The target is the co-chaperone DjlA N-terminal domain-containing protein from Flavobacteriaceae.

Target sequence, possibly a single domain: MSDFKTTWTQKELSAYLLLYCANVDYIESEEEVEMIRAKVDPAEYKSIHKEFEHDNDYQSIQKIQAAVERLGLSKTHIDIMIAEMKALFVADGEFDATEHALFNGIKKLLEEQ

Starting nanobody sequence, numbered sequentially like the target: QVQLQESGGGLVQAGGSLRLSCAASERLSSLHNVGWFRQAPGREREFLAQIRWSSDRTYYAESVKDRTTISRDNAKNTVYLEMNNLNADDTGIYFCAAKKFDPYRSGILKLYWGQGTQVTVSS

The predicted pose of the binder on its target:
């Protein structure tokens, strides 16, 4: 089993998670980029984006799961992250069936403690 | 396991056009997003175009959007890339890609690549 430990802060986890959600398309929109950049400072954004670009989908989900467990996020923080995910999916004016399926899958992953 | 097979590559004259096909091993309705990329020798893979299944929305890289069209034929499980006014910089391997939800874990999108088809533009 590969090592999926991270040193992410809560803000870095949020940025990474939003990058994963934006990955339903092959490129991120300017709106999505601005929403993600709002979570972290510029150096953190660059580092997290570079890490995301090197990760495959399995690595991404494993890192997110491990970080959620390690950080012990409160229900309030999890609800905020879920709300931010939904805001990202509606940013371009669409929330199609695939985005709903991805949203519900990640929401379930975040809500499992 | 999605299999993607590109076709339609080969040698084309500068100023000419290409039409590539990407045949999927399953119905396009099971794929979230099909895209086209290319890779010139010694360079990283470059996004060209995508088409979303659920919205039929297309999106193009700025560098090629004025001469490129992506389309689909659901009956044939095939996505097409048409590009006009070719030049030598368009030479490279063209790849089809698809994203599909993992059948065992909801909310996970998996990326599948075709083998690629060579396009060579001569002057």
């Amino acid at each position: 089993m590969s090592d999926f430990k991270t040193t992410w802060t809560q803000k870095e986890l949020s940025a990474y998670l939003l990058l994963y959600c934006a990955n339903v398309d092959y490129i991120e929109s300017e709106e999505e980029v601005e929403m993600i950049r709002a979570k972290v400072d510029p150096a953190e954004y660059k580092s997290i984006h570079k890490e995301f670009e090197h990760d495959n989908d399995y690595q991404s989900i494993q890192k997110i799961q491990a970080a959620v467990e390690r950080l012990g996020l409160s229900k309030t923080h999890i609800d905020i992250m879920i709300a931010e995910m939904k805001a990202l999916f509606v940013a371009d004016g669409e929330f199609d069936a695939t985005e709903h399926a991805l949203f519900n899958g990640i929401k379930k992953l975040l809500e499992e403690q | 396991q999605v299999q993607l097979q590109e076709s339609g590559g080969g040698l084309v004259q500068a100023g000419g056009s290409l039409r590539l096909s990407c045949a999927a091993s399953e119905r396009l309705s099971s794929l979230h997003n099909v895209g086209w990329f290319r890779q010139a020798p010694g360079r990283e893979r470059e996004f060209l175009a995508q088409i979303r299944w659920s919205s039929d929305r297309t999106y193009y890289a700025e560098s090629v959007k004025d001469r490129t069209t992506i389309s689909r034929d659901n009956a044939k499980n095939t996505v097409y890339l048409e590009m006009n006014n070719l030049n030598a910089d368009d030479t490279g391997i063209y790849f089809c890609a698809a994203k599909k939800f993992d059948p065992y874990r909801s909310g996970i999108l998996k990326l599948y690549w075709g083998q690629g088809t060579q396009v060579t533009v001569s002057s």

All structures and outcomes here are computed predictions, and none has been tested by experiment.

## Position 52

What does R52K do in the binder's CDR2?

The variant is inferior by the score to the starting design, which remains the incumbent, or best so far. Binder R52 forms salt bridges with target D25, E94, D96 and E99, whereas the lysine variant cannot be placed confidently. Lysine keeps the charge, but probably cannot span this acidic cluster as arginine's broad guanidinium group does.

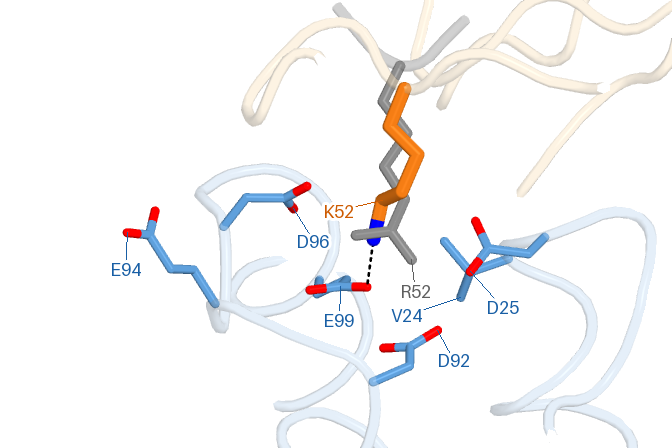
R52K is shown with the old side chain in gray, the new in orange, and target residues including D25, E94, D96 and E99 in blue. Only one of the repeated predictions is pictured each time, with dashes for its possible hydrogen bonds; only those that persist from model to model count as bonds in the text.

## Positions 55, 57 and 102

How does S55D+R57K+D102L fare?

By the score, it is inferior. In the incumbent, binder R57 makes a salt bridge with target E94, binder S55 grazes that glutamate, and D102 in CDR3 has no lasting contact. Aspartate at 55 might repel E94, but the variant has no reliable pose and its edits cannot be separated.

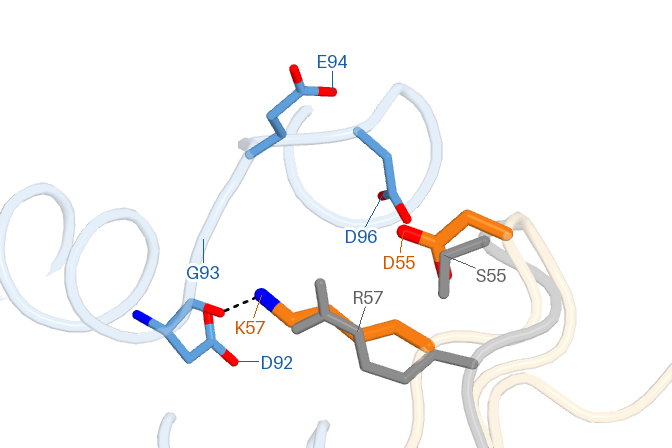
R57K and S55D appear with target D92, E94 and D96.

## Positions 33, 101 and 111

What follows from N33R+F101S+L111G?

This variant is inferior by the score. N33 in CDR1 hydrogen-bonds to target V24, D25 and Y26. In CDR3, F101 rests on target T98, A101 and L102, and binder L111 lies against target Y26. The new placement is uncertain; crowding at 33 or the loss of either hydrophobic side chain could be responsible.

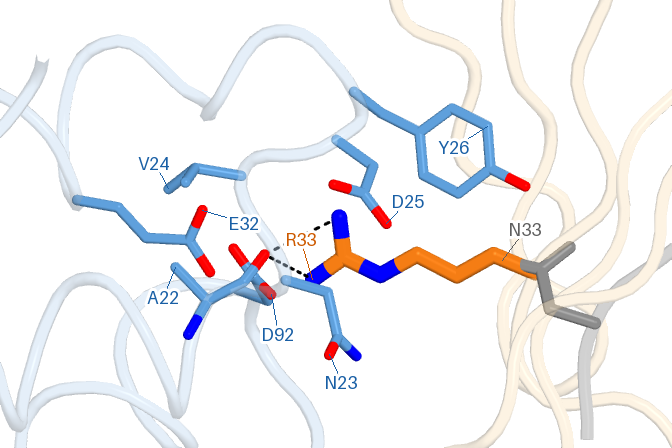
N33R is drawn with target V24, D25 and Y26.

## Position 55

What happens with S55K in CDR2?

The result is inferior by the score. Binder S55 only brushes target E94. Lysine would seem to complement that acid, yet no dependable complex is predicted, and the contacts do not explain why.

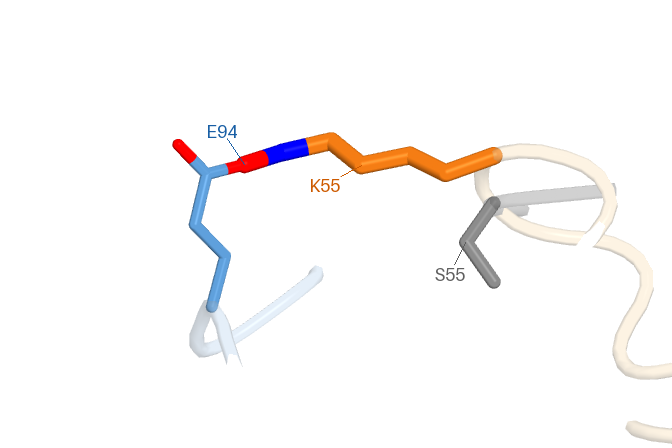
S55K is shown beside target E94.

## Positions 107 and 110

How does G107Y+K110T in CDR3 compare?

It is superior by the score and becomes the incumbent. Where glycine hardly reached the target, binder Y107 packs against target I61, G105 and L109, and its backbone hydrogen-bonds to target Y20. Binder T110 largely gives up lysine's contact with target D57.

Elsewhere, the backbones of binder A98 and L109 gain hydrogen bonds to target Y26 and D57 respectively, while binder I108 loses target I61. An aromatic ring covering nonpolar helix surface is a plausible benefit, though neither edit is tested alone.

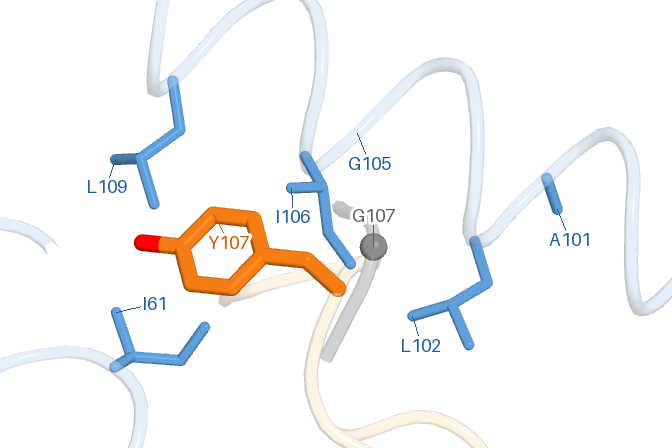
G107Y appears with target I61, G105, I106 and L109.

## Positions 54 and 59

What does S54R+Y59A do in CDR2?

The variant is far inferior by the score. In the incumbent, binder S54 hydrogen-bonds to target D96, while binder Y59 leans on target I27 and hydrogen-bonds to D92. Alanine offers neither ring nor hydroxyl, and arginine may be too long for serine's place. With no trustworthy pose, either edit could be the cause.

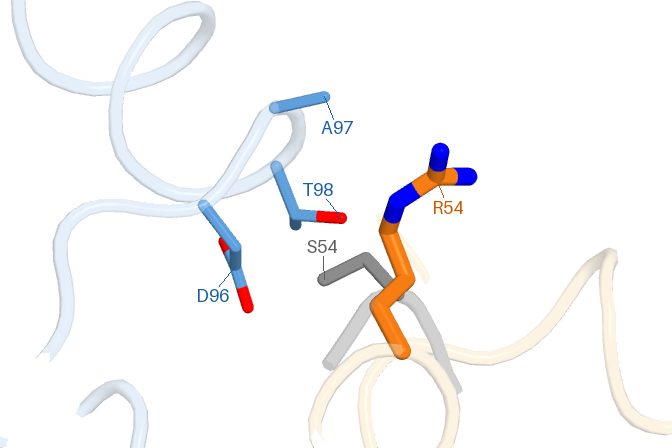
S54R is drawn with target D96, A97 and T98.

## Positions 52, 107 and 111

Where does R52W+Y107V+L111N stand?

By the score, it is far inferior to the incumbent. The edits remove the charge facing target D25, D96 and E99, shrink the side chain covering target I61, G105 and L109, and replace a leucine against target Y26 with a polar amide. Each could hurt, and the prediction settles on no clear arrangement.

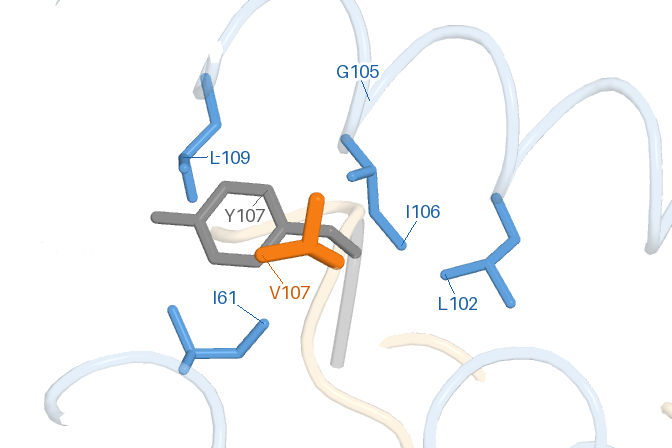
Y107V is shown with target I61, G105 and L109.

## Position 101

What comes of F101L in CDR3?

Superior by the score, this variant takes over as incumbent. Phenylalanine touched target T98, A101 and L102, and leucine here keeps only L102. Binder Y107 adds packing on target I106. Binder N33 trades its bond to target D25 and its backbone bond to target Y26 for a side-chain bond to Y26, and binder L109 loses its backbone bond to target D57. A smaller hydrophobic residue may let the loop settle better, though the contacts give no clear reason.

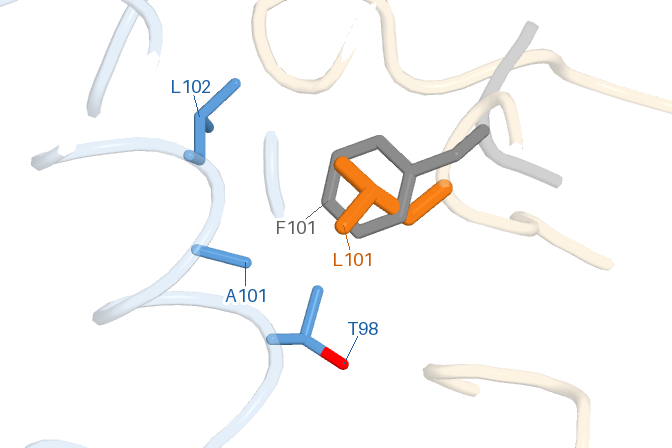
F101L appears with target T98, A101 and L102.

## Position 33

How does N33Q in CDR1 fare?

It proves far inferior by the score. Glutamine still bonds to the backbone of target V24 and lies against Y26, but its other hydrogen bond moves from Y26 to target D25. Binder Q50 loses its packing on D25, and binder A98 its backbone bond to Y26. The extra methylene may push these neighbors out of position.

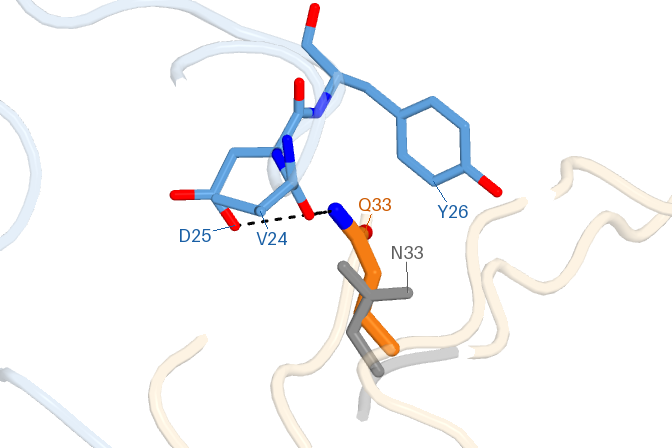
N33Q is drawn with target V24, D25 and Y26.

## Positions 35 and 59

What is the effect of G35H+Y59S?

The pair is far inferior by the score. G35 in CDR1 skims target Y26, and binder Y59 has no persistent contact in this incumbent. Histidine may take up room that Y26 needs, but the variant's placement is unreliable and Y59S could also contribute.

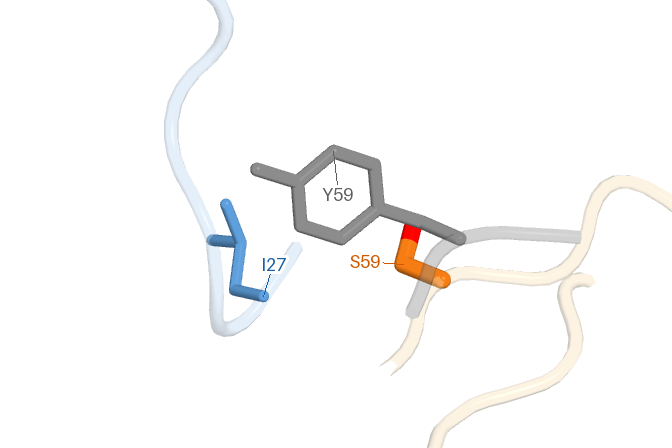
Y59S is shown with target I27.

## Positions 53, 102 and 108

What happens with W53I+D102N+I108L?

The variant is far superior by the score, and all three edits pass into the incumbent. In CDR3, I108 touched target D57, whereas L108 reaches target I61 as well. Binder positions 53 and 102 make no steady contact before or after, and binder S54 loses its contacts with target D96. Leucine's different branching may suit this helix, but indirect effects of the other edits, including removal of a negative charge, cannot be excluded.

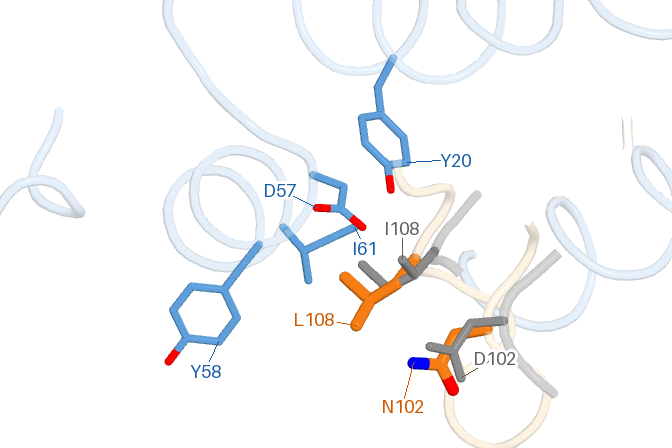
I108L and D102N appear with target Y20, D57, Y58 and I61.

## Positions 57 and 109

How does R57L+L109P compare?

By the score, this combination is far inferior. Binder R57 pairs with target E94, while binder L109 rests on target V24 and makes a backbone hydrogen bond to Y20. Leucine cannot form the salt bridge, and proline, rigid and lacking an amide hydrogen, may distort CDR3. No convincing pose emerges to distinguish these effects.

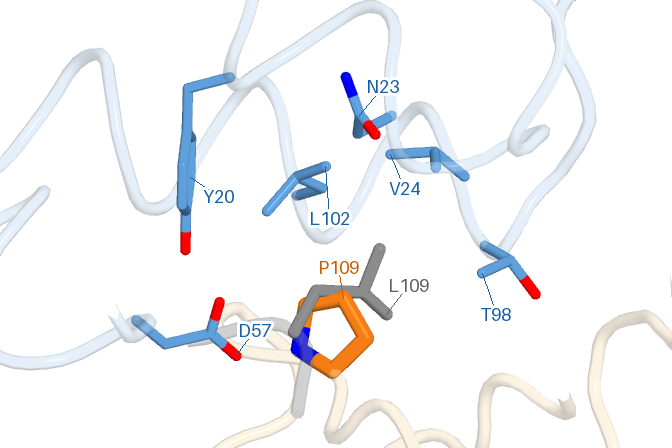
L109P is drawn with target Y20, V24 and D57.

## Position 108

What does L108E do in CDR3?

It is far inferior by the score. Leucine packed against target D57 and I61, whereas glutamate brings a negative charge close to D57. Repulsion and lost nonpolar contact are the likely costs.

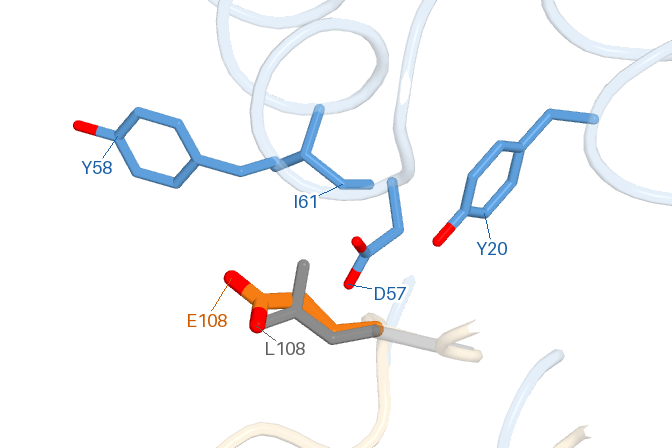
L108E is shown with target D57, Y58 and I61.

## Position 35

What follows from G35E in CDR1?

The variant is far inferior by the score. Glycine sits just within reach of target Y26, and with glutamate the binder has no well-defined placement. A charged side chain probably finds too little room beside that ring.

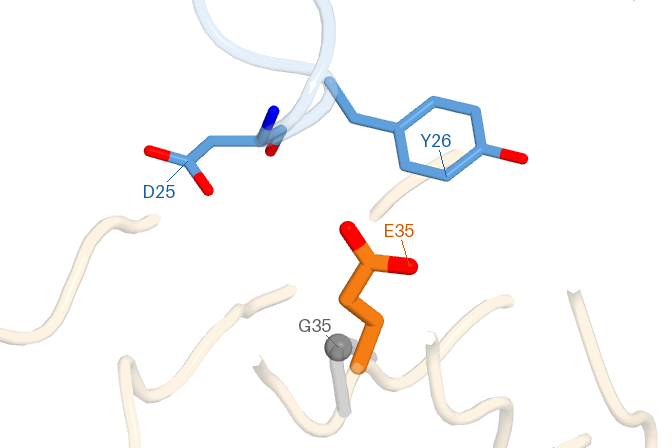
G35E appears with target D25 and Y26.

## Position 52

Where does R52N in CDR2 stand?

It is inferior to the incumbent by the score. Arginine's salt bridges to target D25, E94, D96 and E99 give way to glancing contact with D25 and D96, although binder R57 gains packing on E94. Together with R52K, this suggests that the site favors both arginine's charge and its shape.

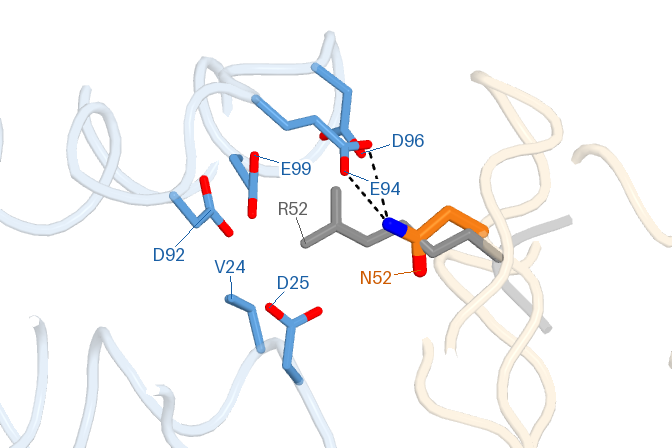
R52N is drawn with target D25, E94, D96 and E99.

## Position 33

What comes of N33V in CDR1?

The variant is about level by the score, so the incumbent keeps N33. Valine gives up the hydrogen bonds to target V24 and Y26 but packs against D25 and Y26, and binder Y59 gains contact with target I27. Set beside N33Q, this suggests that compactness matters more here than hydrogen bonding.

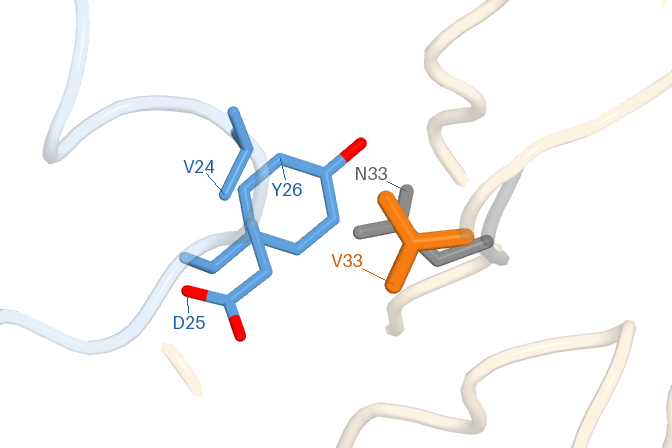
N33V is shown with target V24, D25 and Y26.

## Position 35

How does G35V in CDR1 fare?

By the score, it is far inferior. Glycine lightly touched target Y26; valine makes no stable target contact, and binder N33 and Q50 both lose packing on that ring, N33 its hydrogen bond too. New bonds from binder H32 to target D25 and binder S54 to target D96 do not compensate. As with histidine and glutamate, added bulk seems to disturb the pocket around Y26.

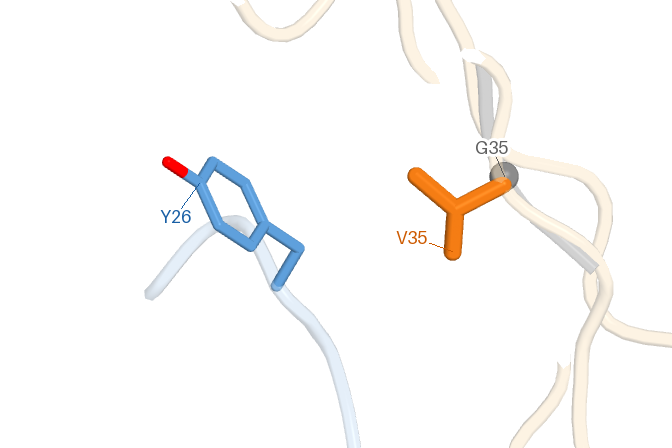
G35V appears with target Y26.

## Position 99

What is the effect of K99T in CDR3?

This variant is far inferior by the score. Binder K99 hydrogen-bonds to the side chain of target N23 and the backbones of N23 and D25, while lying along Y26. Threonine is probably too short for either role, and its complex cannot be modelled with confidence.

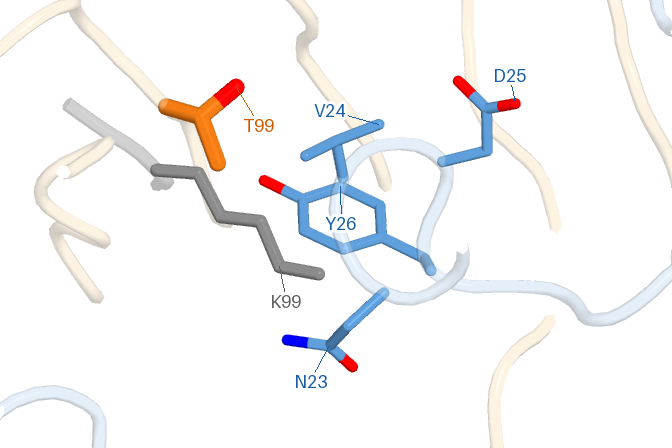
K99T is drawn with target N23, V24, D25 and Y26.

## Position 57

What happens with R57S in CDR2?

It is roughly equal by the score, and the incumbent stays. The salt bridge to target E94 becomes a hydrogen bond from serine, so a neutral polar contact appears sufficient here.

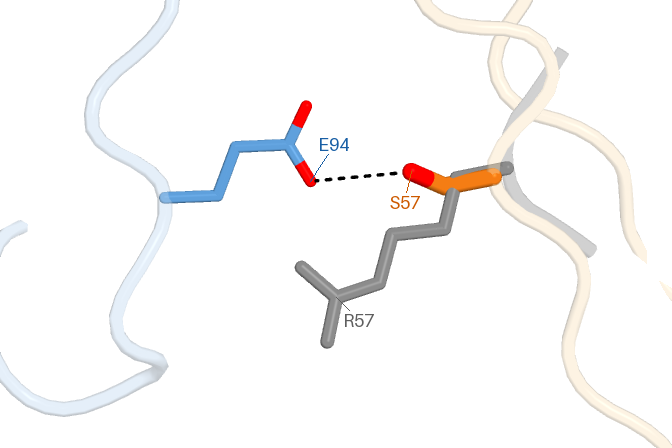
R57S is shown beside target E94.

## The overall best design

The best design carries W53I+F101L+D102N+G107Y+I108L+K110T. It is far superior to the start by the score, and its interface is predicted with confidence.

Its sequence: QVQLQESGGGLVQAGGSLRLSCAASERLSSLHNVGWFRQAPGREREFLAQIRISSDRTYYAESVKDRTTISRDNAKNTVYLEMNNLNADDTGIYFCAAKKLNPYRSYLLTLYWGQGTQVTVSS

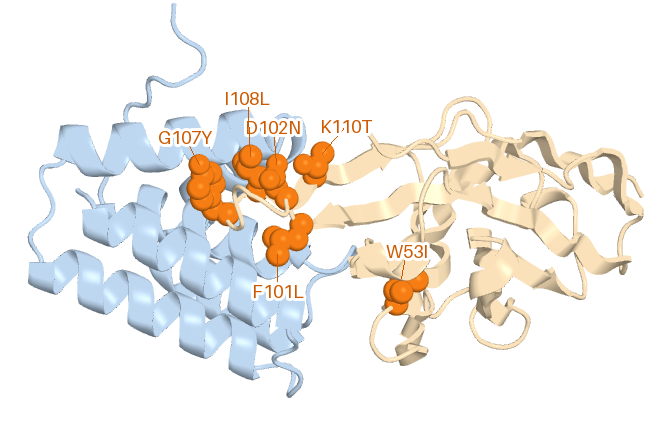
The whole complex is shown with the target in pale blue, the binder in pale orange and side chains that differ from the start as orange spheres.

## What this target wants from a binder

The predictions favor a snug pocket for target Y26, lined by binder N33, F37, F47, Q50, A97, K99 and L111. They prefer glycine at binder position 35, a compact residue such as asparagine or valine at 33, and lysine's long reach at 99.

For the acidic cluster of target D25, E94, D96 and E99, they favor arginine at binder position 52, while 57 accepts arginine or serine. Along the target's helices, they favor hydrophobic CDR3 side chains: L101, Y107, L108 and L109. Support for the last three rests partly or wholly on combined edits.

The predictions argue against bulk at binder position 35, longer side chains at 33, a short one at 99, and negative charge at 108 beside target D57. Positive charge added near the target's acids is no sure gain either, as S55K shows.